A minibinder against transcription elongation factor GreB

The binder covers a helical surface of GreB from Myxococcia, where a strip of hydrophobic side chains runs between charged and polar ones. The 84-residue minibinder lays its β-strands and their connecting loops across this strip. All structures and binding outcomes here are computed predictions, with no measured affinity behind them.

Target sequence: MSDRDYISEAGFKKLTGEVEHLLTVERPRVVNQVAAAAAEGDRSENAEYIYGKKRLREIDKRVEFLSKRLDILEVVPQPKNTDRARLLSWVHVEDEDGTSKVFRVVGADETDAKRNWISWKSPVGRSLLGKAVDDEVKIKTPGGAVVYLVVEITNHSLSSPN

Starting binder: MVSLKFFPGFAVLRIELKSGKTVSLYAPVNPDKPVISASVSGSDFDSDLDDFGLEGLSEEDIKEIAEEMAKFYKEIKEFQEENQ

Modelled complex:
Amino acid sequence: MSDRDYISEAGFKKLTGEVEHLLTVERPRVVNQVAAAAAEGDRSENAEYIYGKKRLREIDKRVEFLSKRLDILEVVPQPKNTDRARLLSWVHVEDEDGTSKVFRVVGADETDAKRNWISWKSPVGRSLLGKAVDDEVKIKTPGGAVVYLVVEITNHSLSSPN
Amino acid sequence: MVSLKFFPGFAVLRIELKSGKTVSLYAPVNPDKPVISASVSGSDFDSDLDDFGLEGLSEEDIKEIAEEMAKFYKEIKEFQEENQ
């Protein structure tokens, strides 16, 4: 298993922006709330103090998780060439019933089930990478095998071209 | 083992302590705070003693952290000033 993973420029900016926001905005806000609660009396029975300390721990865990993800992520550009499906490509497929789906193959940090943004390490993502228009892929799912025909590959969103 | 990495908006100094614990110190770019602001993480301990959660860190651990911070202070400060 490769430890390396990949992220778009937009995804990288989103993750680094979240860390910066947690460090410069959210954490100081919660620290001030905890300090105010501590001044009001018995800390072991003060709900705001207990909740605030829990929130600080959650913030610190989130920052550590994101920073460790950022350590191993490689930022990749949106592909220009659409002759084959690549990381960050949109891939339009049709199943055997003629039903269309558009997948985007992404790294683990950008998956989104609502938009069909799937991991390059998933069965579907692995099967689509390197494929060209008119290629077929057969994917084993818990509900049985699914066959997709690759109809179109783009370097921009097909459901929201704007 | 010690590493310093720079990201848009912040720097991270990671220290693998001789005790086996890992500490991560974060220095965000902040126009009102030119000095390193740090968060200690990578521990499961719960402490009521301070904002850094120092439970489980020995005096030797703390000295080791301070030594590493001192080594990288100038480089971190320069990064903060260049990216304000």

In the starting model, binder Phe10 rests on target Thr16, Val19 and Leu23. Binder Tyr26 lies against target Leu23, Val63 and Ser67, and both it and binder Arg14 hydrogen-bond to Ser67. Binder Lys5 and Arg14 form salt bridges with target Asp71. All mutations are in the binder, and each mutant is made from and compared with the parent sequence, meaning the best design so far.

For binding to the target, the combination V29K, P34K, S43D and L54I is predicted to be harmful. These loop positions make no steady contact with GreB before or after mutation, so the contacts do not explain the loss.

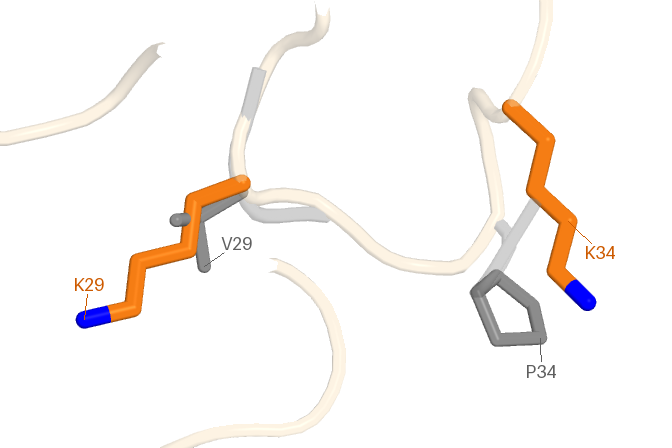
V29K and P34K have no target residue near enough to draw; in the close-ups, old side chains are gray, new ones orange and target residues blue. Only one of the repeated predictions is pictured each time, with dashes for its possible hydrogen bonds; the text goes by what most predictions agree on, which may be fewer bonds.

The next mutant modeled is V2T with F45Y, and it appears to leave binding about the same. Position 2, on the first strand, stays clear of the target, while the new loop tyrosine only grazes target Arg57. Binder Phe10 also reaches target Leu70, and binder Tyr26 reaches target Glu64, but these additions bring no clear benefit. The parent sequence stays.

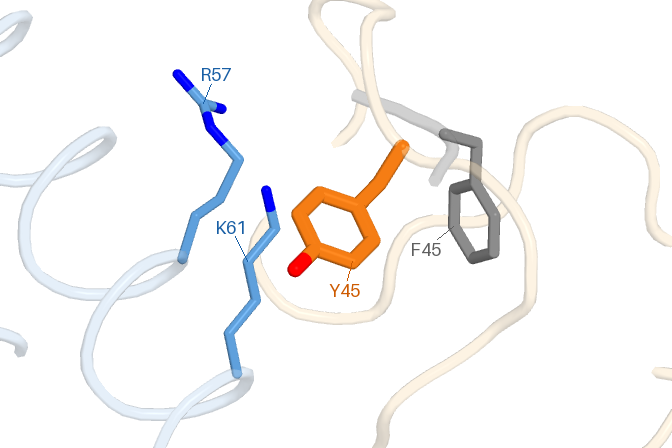
F45Y is shown with target Arg57 and Lys61.

In the F10P, D50E mutant, predicted binding is far weaker than in the parent sequence. No reliable pose emerges. Proline removes the ring that covers target Thr16, Val19 and Leu23, and it lacks the backbone NH that a strand uses for pairing. That makes it a likelier cause than the change to loop residue Asp50, which only brushes target Lys53, though the two are not tested separately.

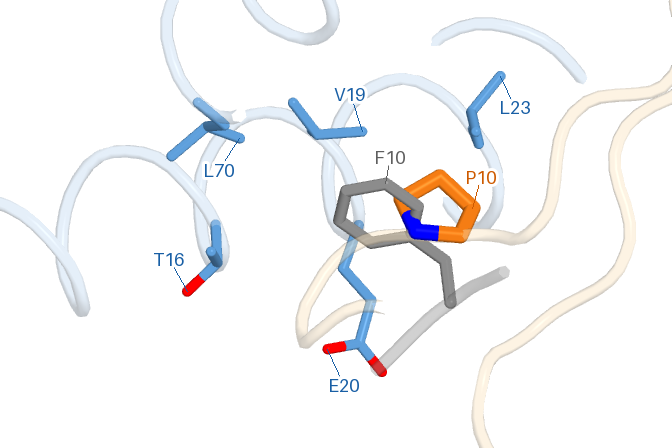
F10P is shown with target Thr16, Val19, Glu20, Leu23 and Leu70.

Computed binding after R14S and Y26N is far worse than that of the parent sequence. The binder can no longer be placed with confidence. On the second strand, serine is probably too short to replace arginine's link to target Asp71. On the third, asparagine offers little of tyrosine's broad surface to target Leu23 and Val63. Either loss could matter.

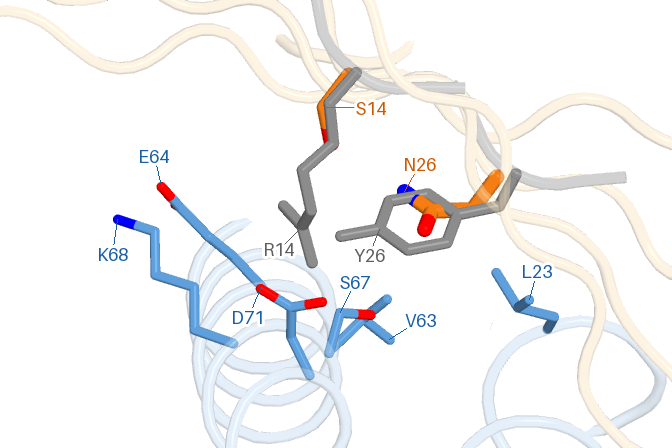
Y26N and R14S are shown with target Leu23, Val63, Glu64, Ser67, Lys68 and Asp71.

Together, V2I, R14K, V29K and N83E sharply reduce predicted binding. Lys14 keeps the positive charge but holds neither of arginine's contacts, with target Ser67 and Asp71. Binder Tyr26 also loses its hydrogen bond to Ser67. The other mutated positions stay off the target, yet this mutant cannot assign the loss to R14K alone.

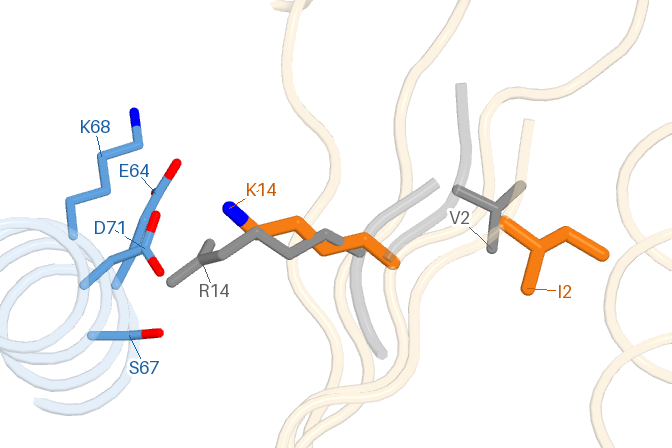
R14K and V2I are shown, with target Glu64, Ser67, Lys68 and Asp71 drawn.

When P31T, F45Y, L49F and I65V are introduced, modeled binding improves. Binder Leu49 had no steady contact, whereas the phenylalanine now in that loop packs against the target's own Tyr49, a plausible pairing of aromatic rings. Tyr45 skims target Arg57, and Thr31 and the helix residue Val65 make no lasting contact.

Elsewhere, binder Asn30 gains a hydrogen bond to target Glu20, Phe10 extends to target Leu70, and Tyr26 meets target Glu64 while giving up its hydrogen bond to Ser67. No single mutation can take the credit, and all four carry forward as the new parent sequence.

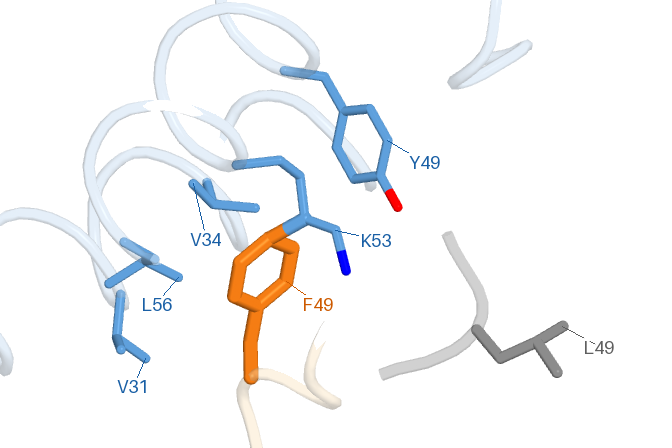
L49F is shown with target Val31, Val34, Tyr49, Lys53 and Leu56, with the earlier binder superimposed on the mutant's pose.

The set R14K, S19N, K33E and F49D is predicted to be of little consequence for binding. Lys14 only just reaches target Asp71, Asp49 trades the packing on target Tyr49 for a glancing contact with Arg57, and loop positions 19 and 33 stay away. The contacts do not explain why these losses cost so little, but neither Arg14 nor Phe49 seems indispensable here. The parent sequence is kept.

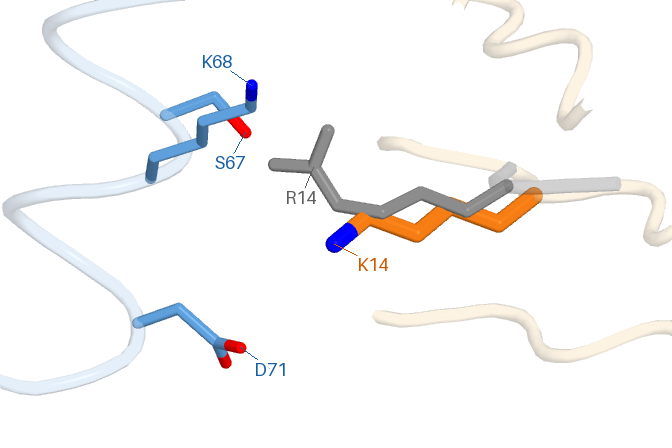
R14K is shown with target Ser67, Lys68 and Asp71.

Modeling F10Y with S37N suggests impaired binding. Tyr10 keeps the phenylalanine's packing and adds a hydrogen bond to target Ser67. Asn37, on the fourth strand, still lies against target Arg27 and now hydrogen-bonds to it. Binder Phe7 gains target Phe12 and Thr16, and binder Ser39 bonds to target Glu64. The added contacts do not account for the decline, although burying polar groups may cost more in lost hydration than their bonds repay.

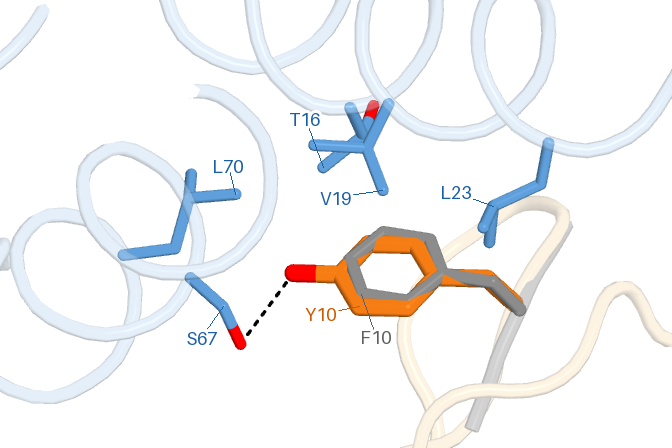
F10Y is shown with target Thr16, Val19, Leu23, Ser67 and Leu70.

The F7T, G9S, R14E, F49L mutant is expected to bind much more weakly than the parent sequence. Its pose is uncertain, so any explanation rests on the old contacts. Thr7 removes a ring from target Leu70, and Glu14 would set a negative charge beside target Asp71. Ser9 may strain a glycine loop near target Glu20, while Leu49 gives up the aromatic partner of target Tyr49.

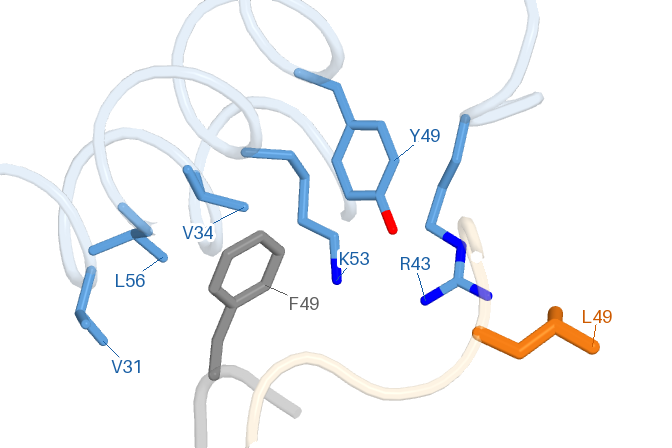
F49L is shown near target Val31, Val34, Arg43, Tyr49, Lys53 and Leu56, with the mutant superimposed on the parent's pose.

With G9Y and F10L, predicted binding falls far below that of the parent sequence. The model finds no dependable placement. Leucine is hydrophobic but may not span the patch from target Thr16 to Leu70 as a flat ring does. A bulky tyrosine in place of Gly9 could equally crowd the target or distort the loop.

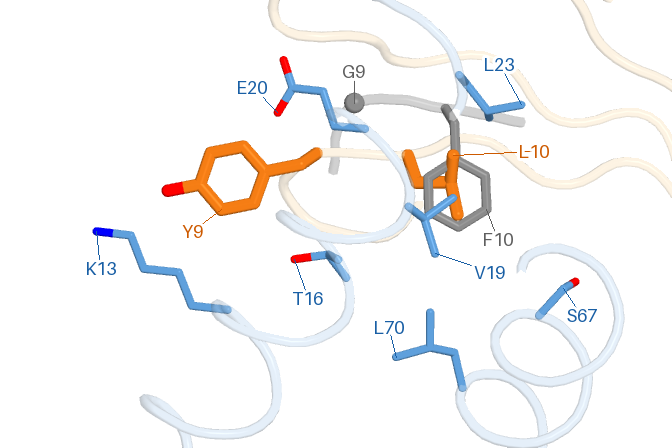
F10L and G9Y are shown with target Lys13, Thr16, Val19, Glu20, Leu23, Ser67 and Leu70.

What S3T with R14W does to computed binding is improve it. Trp14 gives up arginine's hydrogen bond and salt bridge and instead packs against target Ser67, Lys68 and Asp71. Binder Phe7 now touches Asp71 too. A broad indole can cover the carbon portions of polar side chains, which may be worth more than an exposed ion pair. Position 3 makes no steady contact either way, so tryptophan is the likelier contributor, though it is not isolated. Both mutations enter the parent sequence.

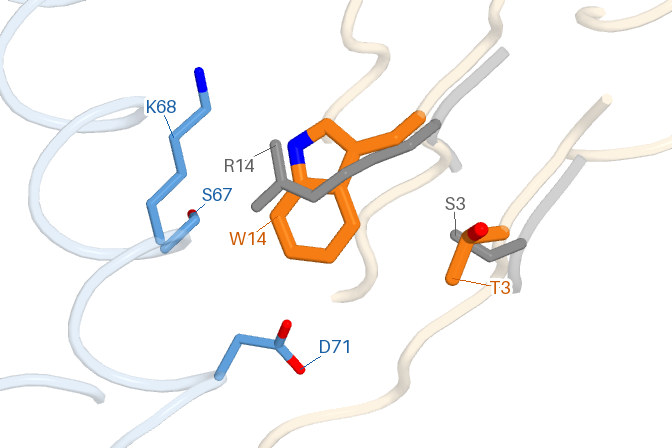
R14W and S3T are shown, with target Ser67, Lys68 and Asp71 drawn.

When F10I and S39T are introduced, predicted binding is greatly weakened. No convincing complex forms. Binder Ser39 has only a marginal contact with target Glu64, so suspicion falls mainly on the loss of Phe10. Like the leucine mutant, this one suggests that hydrophobicity without the ring's shape is not enough.

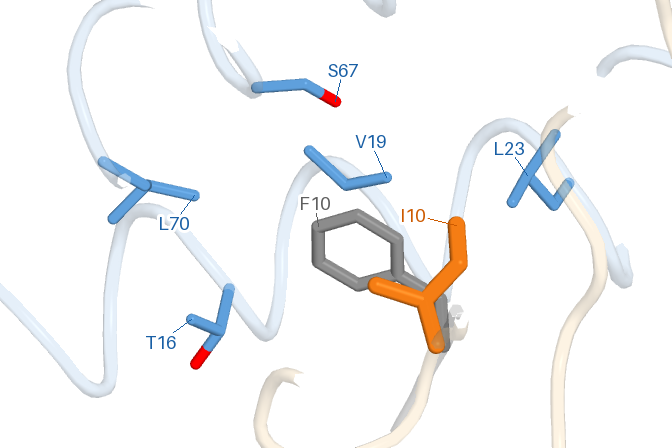
F10I is shown with target Thr16, Val19, Leu23, Ser67 and Leu70, with the mutant overlaid on the parent's pose.

For modeled binding, S37T with D51A is very harmful. The binder adopts a different pose, in which Thr37 hydrogen-bonds to target Arg27, where serine had packed. Loop position 51 has no steady target contact in either form, so the local contacts leave the shift unexplained.

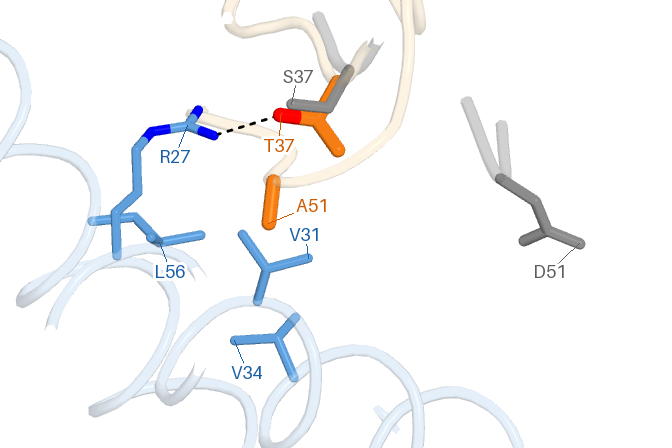
S37T and D51A are shown, with target Arg27, Val31, Val34 and Leu56 drawn and the parent binder overlaid on the mutant's pose.

Modeled together, P8S, W14D, Y26R and S41D appear to impair binding severely. The pose again becomes unreliable. The mutant loses proline's fit against target Phe12 and Thr16, along with the aromatic rings at positions 14 and 26. Asp14 and Asp41 would also bring negative charge near target Asp71 and Glu64, respectively. These effects cannot be separated.

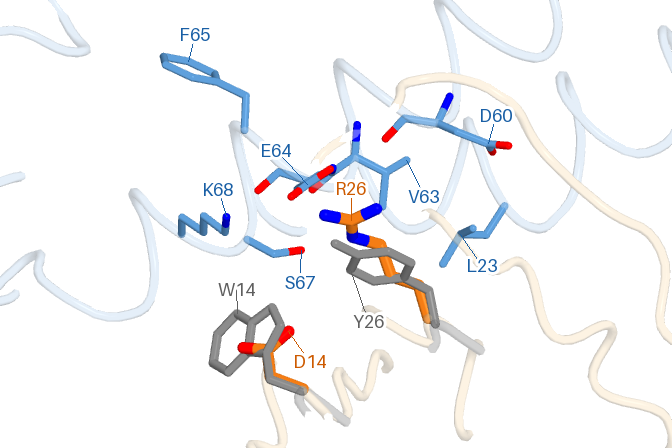
Y26R and W14D are shown with target Leu23, Asp60, Val63, Glu64, Phe65, Ser67 and Lys68, with the mutant placed on the parent's pose.

In the T22S, S37T mutant, predicted binding is about as strong as in the parent sequence. Position 22, on the third strand, stays off the target, and Thr37 packs against target Arg27 as serine does. Threonine is thus tolerated here, which points to D51A, or its pairing with S37T, as the source of the earlier loss. The parent sequence is unchanged.

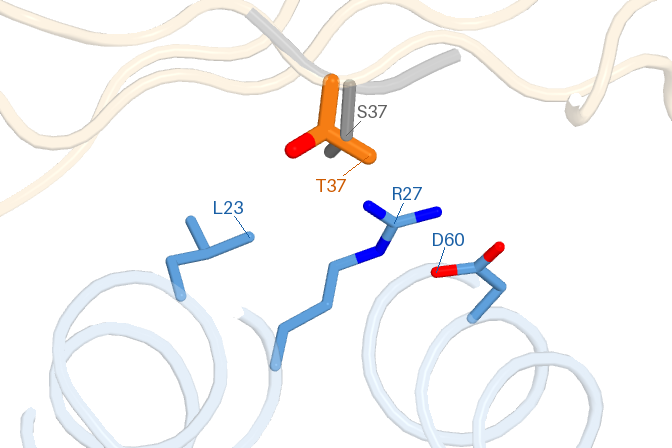
S37T is shown with target Leu23, Arg27 and Asp60.

The best design overall carries S3T, R14W, P31T, F45Y, L49F and I65V. It has a confidently modeled interface and is predicted to bind better than the starting binder.

Final binder: MVTLKFFPGFAVLWIELKSGKTVSLYAPVNTDKPVISASVSGSDYDSDFDDFGLEGLSEEDIKEVAEEMAKFYKEIKEFQEENQ

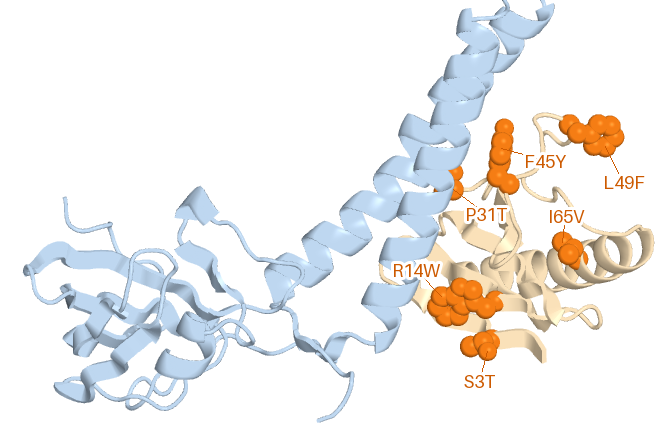
The final complex is shown with the target in pale blue, the binder in pale orange and side chains that differ from the start as orange spheres.

The predictions favor a binder that covers GreB's helices with broad, largely nonpolar side chains. At the center, they favor Phe10 over target Thr16, Val19, Leu23 and Leu70, and Tyr26 over target Leu23, Val63 and Glu64. Position 14 does best in the design with tryptophan against target Ser67, Lys68 and Asp71. Around this core, binder Phe7, Pro8 and Pro28 supply packing, Lys5 pairs with target Asp71, Asn30 bonds to target Glu20, and a small serine or threonine at position 37 fits against target Arg27.

The models disfavor replacing Phe10 or Tyr26, or placing an acid at position 14, although each such change is seen only alongside others. Extra hydrogen bonds do not guarantee better predicted binding, and loop mutations away from the target can still weaken it.